Biochemist: The target is an extracellular protein from Levilactobacillus, or possibly one domain of it, and the design is an 81-residue minibinder.

Target sequence: MKFKNIWWLALVSLGLIGGGYALNSSQSAQAKTRYTTKTTPVKARGTWYSRTAWAGKMVIQKHAVRWYQQTNGKWQLAHQLKGKKLVVRHDKRQNHAVFGFFTPKQKYDDFSYLTTEKVDGKRTAALVNLNGYTYYHTMPLARAAD

Starting binder: ERAGRAERDVESMIRRLRTRDRDDEEFSRALDEAISALERLLEFLRELRERGIPVSRELVAAIDAFLIGIGAGVNAYDASL

Computed backbone of the complex, before any changes:
């Protein structure tokens, strides 16, 4: 299926110029630990907040994941995956059990893992995305960790 | 701090876009243009930091809106699959 609406292409190119770039996609030993489920990891369920504006707020439920972003000071639903449109992919990266939330047809690296971080001297649950942003269970914790 | 977060968020979006598959030619071109734009933005932000020029709240909001727009475009593509 082709990308039918390319209006965001026009937004991106408004004051910008294409340049040279290198594409590098590599996969290693991933076949051993890759599997999919229809349900989210139990320990990941709940509400998560990030200081990264486009990541925003993420609510993980057994069969649904919802992402919200702040617009004009209010949380608004930006994206969701639920029911048949939710596939949970699992892998192992850098000695972490990682997971990601996708539609059945999506094939890209958007994986996270659960860990504990020290935030203001207190062990705090964190959900770390491998693309370089982190969620915490409250916005005050996300601000403190920043 | 405000400037540091903006730089990190731009870097994180670049990484996210670089992980996307390139099966669709139109989407692949859109990703390349977005990455190029973000790399120029990142260079600009680093220049401001090196010169000690503060990044205004208004500029950070514009960057946030730009990043949100890119994410929305990716989400729209994914919904079309």
């Amino acid at each position: 299926m082709k990308f039918k609406n390319i209006w965001w292409l026009a937004l991106v190119s408004l004051g910008l110029i294409g340049g040279g770039y290198a594409l590098n996609s590599s996969q290693s030993a991933q076949a051993k630990t890759r599997y999919t489920t229809k349900t989210t990891p139990v320990k990941a369920r709940g509400t998560w907040y990030s200081r990264t504006a486009w990541a925003g707020k993420m609510v993980i439920q057994k069969h649904a994941v919802r992402w919200y972003q702040q617009t004009n000071g209010k949380w608004q639903l930006a994206h969701q995956l639920k029911g048949k449109k939710l596939v949970v992919r699992h892998d192992k990266r850098q000695n972490h059990a990682v997971f990601g939330f996708f539609t059945p047809k999506q094939k890209y690296d958007d994986f996270s893992y659960l860990t504990t971080e020290k935030v203001d001297g207190k062990r705090t649950a964190a959900l770390v995305n491998l693309n370089g942003y982190t969620y915490y269970h409250t916005m005050p914790l996300a601000r403190a960790a920043d | 701090e405000r400037a540091g977060r903006a730089e990190r968020d731009v870097e994180s979006m670049i990484r996210r876009l670089r992980t996307r598959d390139r099966d669709d030619e139109e989407f692949s071109r859109a990703l390349d243009e977005a990455i190029s734009a973000l790399e120029r933005l990142l260079e600009f932000l680093r220049e401001l930091r090196e010169r000690g020029i503060p990044v205004s709240r208004e500029l950070v909001a514009a960057i946030d809106a730009f990043l949100i727009g890119i994410g929305a475009g990716v989400n729209a593509y994914d919904a079309s699959l």

What is the site like?

Structural biologist: It is mostly loops and strands, mixing aromatic target residues such as W54, W67 and Y108 with polar ones such as Q69, D109 and N131. The binder meets it mainly through helices 1 and 3. Every structure and binding effect here is a computer prediction, not a measurement.

Biochemist: The first round is N75Y, in binder helix 3. What happens?

Structural biologist: Predicted binding is greatly improved. The asparagine rests only against target H79, whereas tyrosine also reaches W67 and A78. Its broad ring probably covers this partly aromatic patch better than a small amide can. N75Y enters the running best.

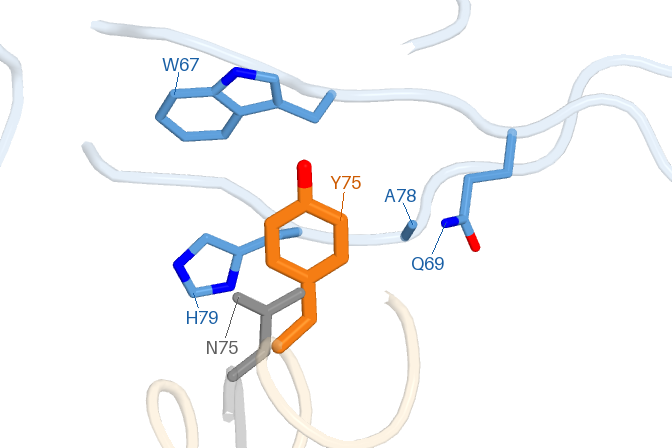
N75Y beside target W67, Q69, A78 and H79, with the old side chain gray, the new one orange and target residues blue. Each close-up shows one of several predicted models, with close polar atoms joined by dashes; some don't hold up in repeat predictions, and the text doesn't count them.

Biochemist: And R16F, in helix 1?

Structural biologist: Predicted binding is essentially unchanged. Phenylalanine keeps the arginine's contact with target W54 and adds D110, but the binder shifts, and its I68 leaves target A53 and W54. Gains and losses may cancel, so the arginine stays.

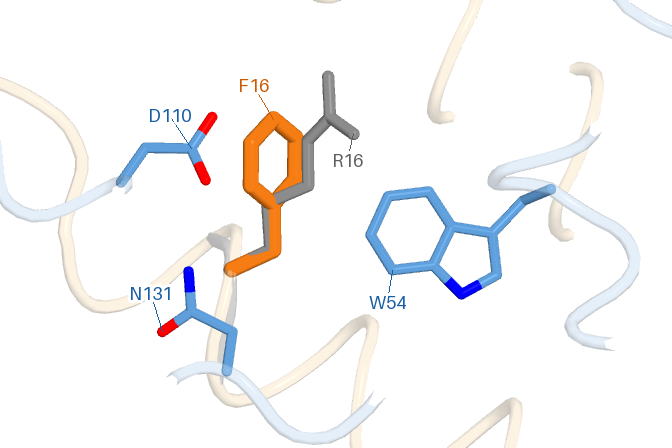
R16F with target W54, D110 and N131, the old binder overlaid on the new pose.

Biochemist: What does D78V do in helix 3?

Structural biologist: It is computed to be strongly unfavorable. The aspartate hydrogen-bonds to target Q106, which a valine side chain cannot do. That may be the cause, though the variant has no reliable placement to inspect.

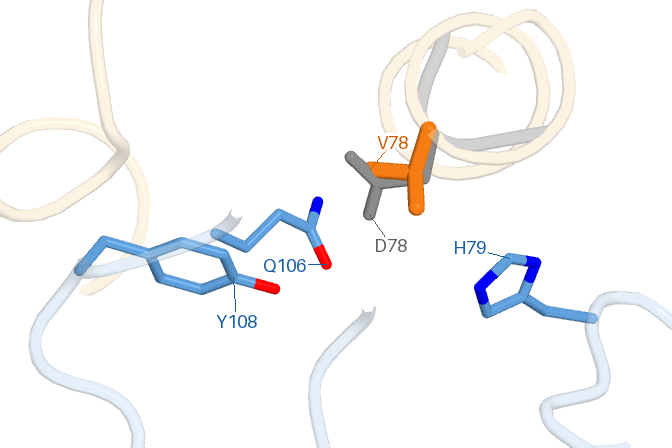
D78V overlaid on the earlier pose, with target H79, Q106 and Y108.

Biochemist: How about D9L in helix 1, together with Y75N?

Structural biologist: Predicted binding is sharply reduced, and the binding geometry becomes uncertain. Leucine cannot make the aspartate's hydrogen bond to target T52, and asparagine gives up the ring against target W67 and A78. The reversion undoes an established gain, so the leucine's own cost is unknown.

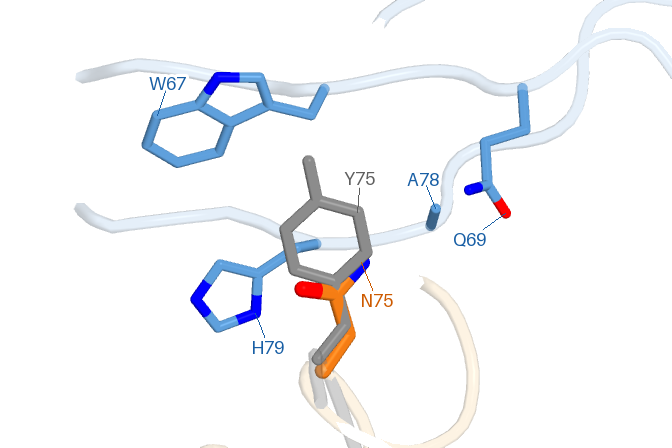
Y75N overlaid on the earlier pose, with target W67, Q69, A78 and H79.

Biochemist: Next is A79H, in the binder's helix 3.

Structural biologist: That is computed to be highly unfavorable. The alanine only grazes the target's own H79. A bulky ring might crowd that spot, but with no dependable model of the complex, this is conjecture.

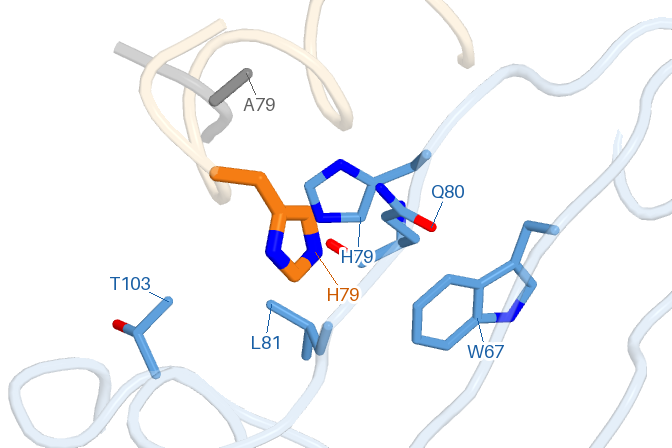
Binder A79H overlaid on the earlier pose, with target W67, H79, Q80, L81 and T103.

Biochemist: What comes of Y75P?

Structural biologist: Predicted binding is much reduced, with no convincing bound arrangement. Proline removes the aromatic surface facing target W67, A78 and H79. It also lacks a backbone NH and may distort helix 3.

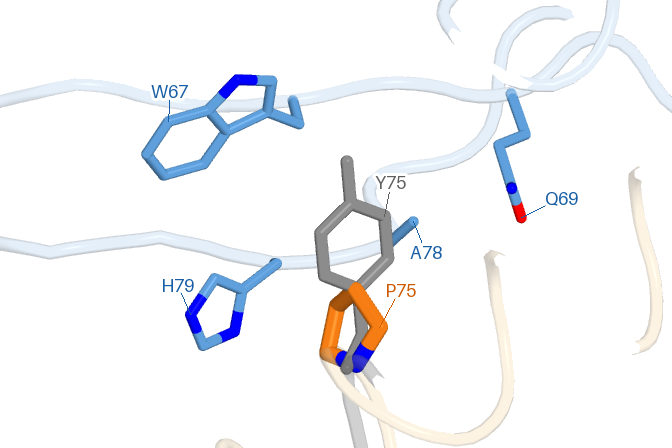
Y75P overlaid on the earlier pose, with target W67, Q69, A78 and H79.

Biochemist: And Y75H, at the same position?

Structural biologist: Predicted binding is reduced by a large margin. The binder moves, yet histidine still touches target W67, A78 and H79, so the list of partners does not explain it. Perhaps the smaller, more polar ring packs less well. Tyrosine stays.

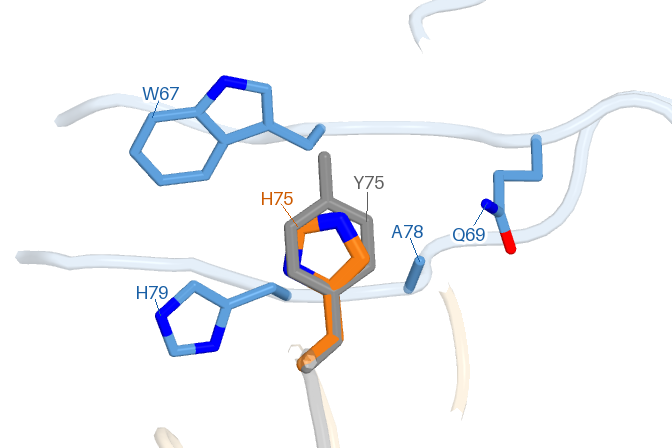
Y75H with target W67, Q69, A78 and H79, the old binder overlaid on the new pose.

Biochemist: What about D64E, earlier in helix 3?

Structural biologist: It leaves predicted binding about the same. Either acid lies against target A53, so the added length finds no new partner. As the pose adjusts, binder R5 gains a salt bridge to target D146, without evident benefit.

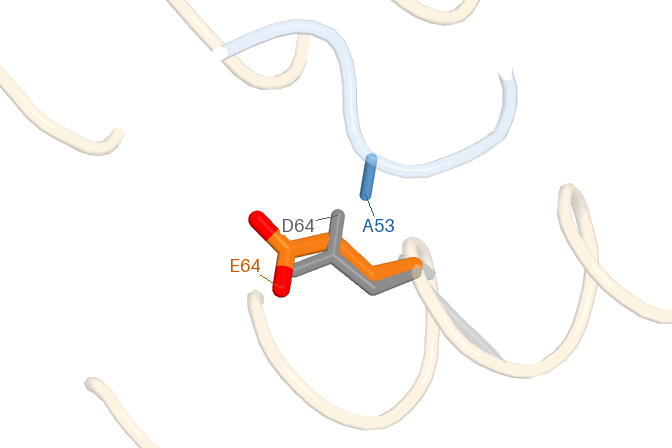
D64E with target A53, the old binder overlaid on the new pose.

Biochemist: And I68V, a turn further along?

Structural biologist: Predicted binding is effectively unchanged. Despite a shift, valine keeps the packing against target A53, W54 and Q69, and the backbone hydrogen bond to Q69. Isoleucine's extra carbon seems dispensable here, but the running best still carries only N75Y.

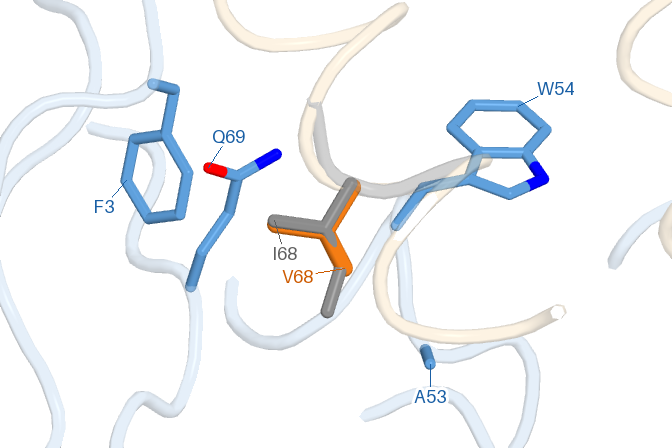
I68V with target F3, A53, W54 and Q69, the old binder overlaid on the new pose.

Biochemist: This round pairs R16F with R20F, in the loop after helix 1. How does it fare?

Structural biologist: Predicted binding is improved, and both join the running best. In a shifted pose, binder F16 extends beyond target W54 to Y108, D110 and N131, while F20 lies against Y108 as the arginine did. Two rings may suit that tyrosine better than flexible, charged chains. Since R16F alone was neutral, R20F appears to matter, either by itself or in partnership.

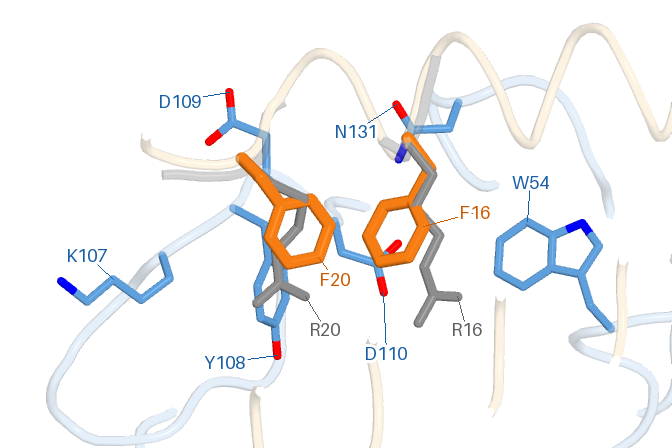
R16F and R20F with target W54, K107, Y108, D109, D110 and N131, the old binder overlaid on the new pose.

Biochemist: What follows from F16Y?

Structural biologist: There is no real change in predicted binding. Tyrosine keeps target Y108, D110 and N131 but loses W54 as the binder moves. The hydroxyl seems tolerated without adding anything, and phenylalanine remains.

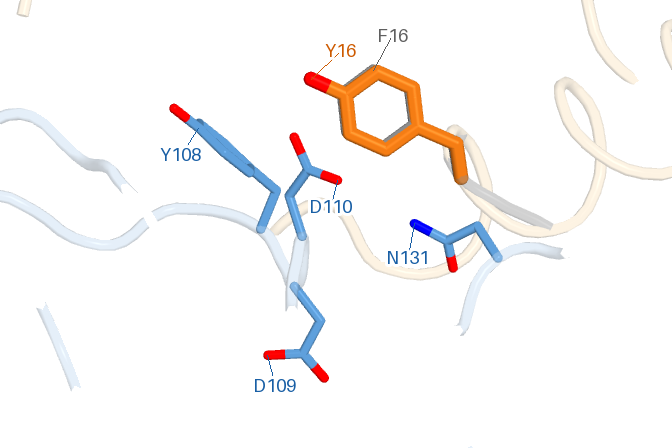
F16Y with target Y108, D109, D110 and N131, the old binder overlaid on the new pose.

Biochemist: And F16V combined with I68V?

Structural biologist: The pair is computed to be unfavorable. Binder V16 retains target W54 and N131 but no longer reaches Y108 or D110. Binder V68 trades packing against target Q69 and T71 for W54. I suspect the missing ring, since I68V was neutral before, although that was in a different background.

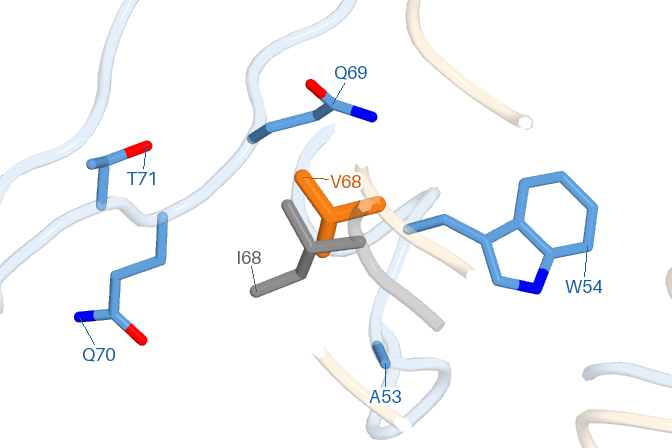
I68V with target A53, W54, Q69, Q70 and T71.

Biochemist: What is the effect of A65R, in helix 3?

Structural biologist: Predicted binding stays roughly level. The pose changes, but neither side chain makes a lasting contact with the target, which probably explains the indifference.

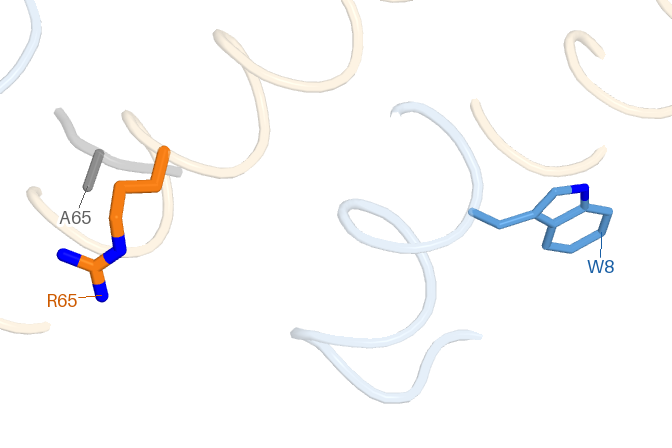
A65R with target W8.

Biochemist: And G71Q, in the same helix?

Structural biologist: It is computed to be favorable and is carried forward. Glycine only brushes target Q69, whereas glutamine reaches over to lie against W54. Binder S12 and the D9 backbone also gain hydrogen bonds to that tryptophan, though S12 loses those to the backbone of target N131 and G132. Glutamine plausibly fills a gap, and it generally suits a helix better than glycine.

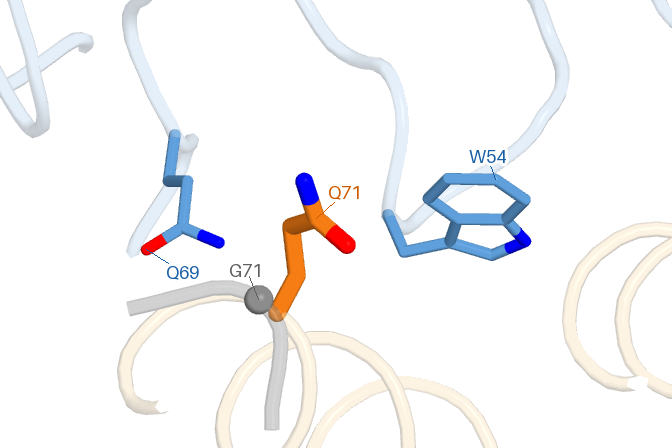
G71Q with target W54 and Q69.

Biochemist: How do A65G and Y75S do together?

Structural biologist: Predicted binding is reduced. Binder position 65 still has no steady partner. Serine at 75 keeps only target H79, losing W67, Q69 and A78, and the binder shifts. That fits the other substitutions for this tyrosine, but glycine could also loosen the helix.

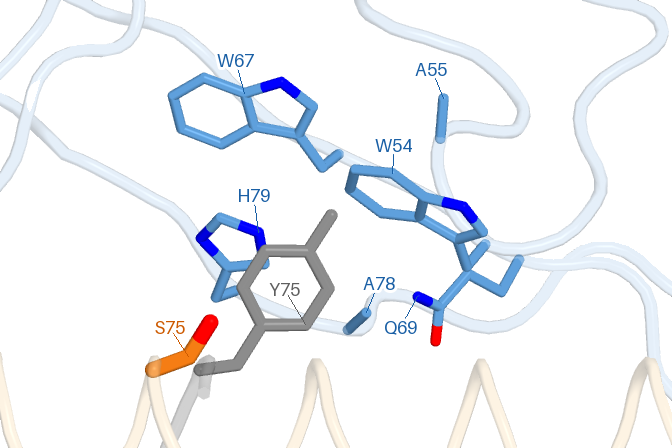
Y75S with target W54, A55, W67, Q69, A78 and H79.

Biochemist: What about A62E, also in helix 3?

Structural biologist: Predicted binding is practically unchanged. Neither alanine nor glutamate engages the target consistently, so the new charge presumably has little to act on.

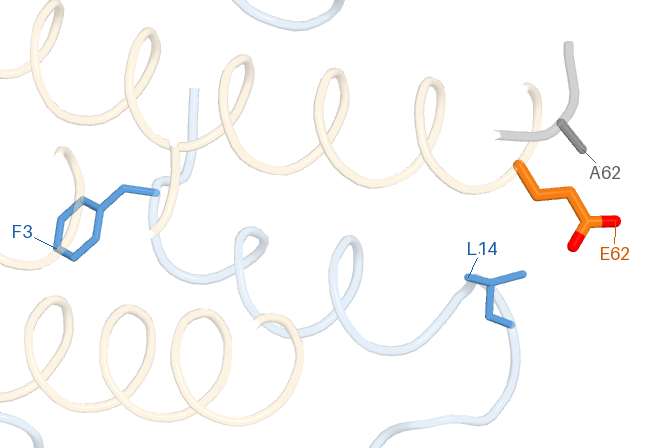
A62E with target F3 and L14.

Biochemist: And R5Q in helix 1, along with D64L?

Structural biologist: Together they are computed to be unfavorable. Glutamine removes a positive charge close to target R51 and hydrogen-bonds to its backbone, while leucine sits against target A53 as the aspartate did. But the pose moves, costing hydrogen bonds from binder D9 to target T52 and from the binder's I68 backbone to target Q69. Binder Q71 and D78 gain others, so the contacts give no clear explanation, and neither replacement can be singled out.

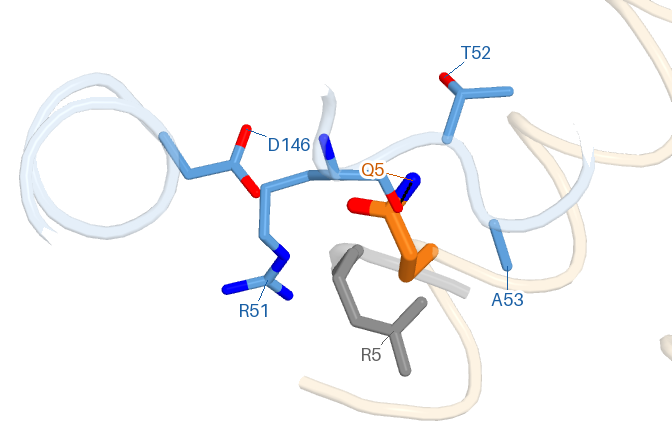
R5Q with target R51, T52, A53 and D146.

Biochemist: Which design comes out best overall?

Structural biologist: The one carrying N75Y, R16F, R20F and G71Q. Its predicted binding is greatly improved over the start, and its interface is modelled with confidence.

Final binder: ERAGRAERDVESMIRFLRTFDRDDEEFSRALDEAISALERLLEFLRELRERGIPVSRELVAAIDAFLIGIQAGVYAYDASL

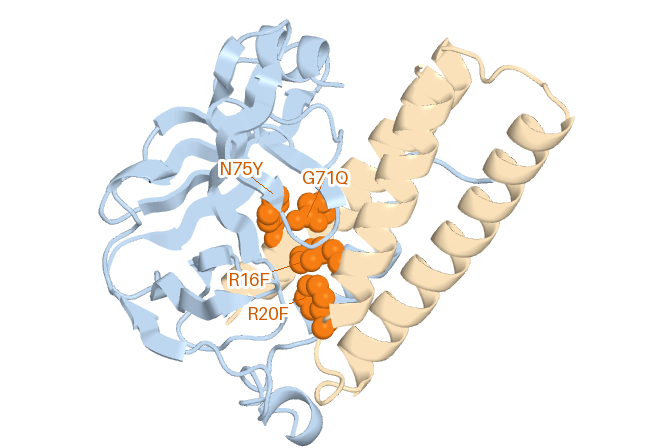
The whole final complex, with the target pale blue, the binder pale orange and side chains that differ from the start as orange spheres.

Biochemist: So what does this target want from a binder?

Structural biologist: The predictions favor covering its aromatic residues. The clearest preference is tyrosine at binder position 75, against target W67, Q69, A78 and H79. Next come phenylalanines at 16 and 20 around target Y108, with tyrosine tolerated at 16, and glutamine at 71 against target W54, which binder M13 and L67 also touch.

They also favor keeping aspartate at 78, which in the final model hydrogen-bonds to target H79 and Y108. Binder D9 bonds to target T52, though it was never changed alone. Position 68 accepts isoleucine or valine in the single comparison, 64 takes either acid, and 62 and 65 offer no gain from the charges tried.

The changes the predictions argue against are a smaller residue at 75, even histidine, valine at 78, histidine in place of the small alanine at 79, and probably loss of the ring at 16.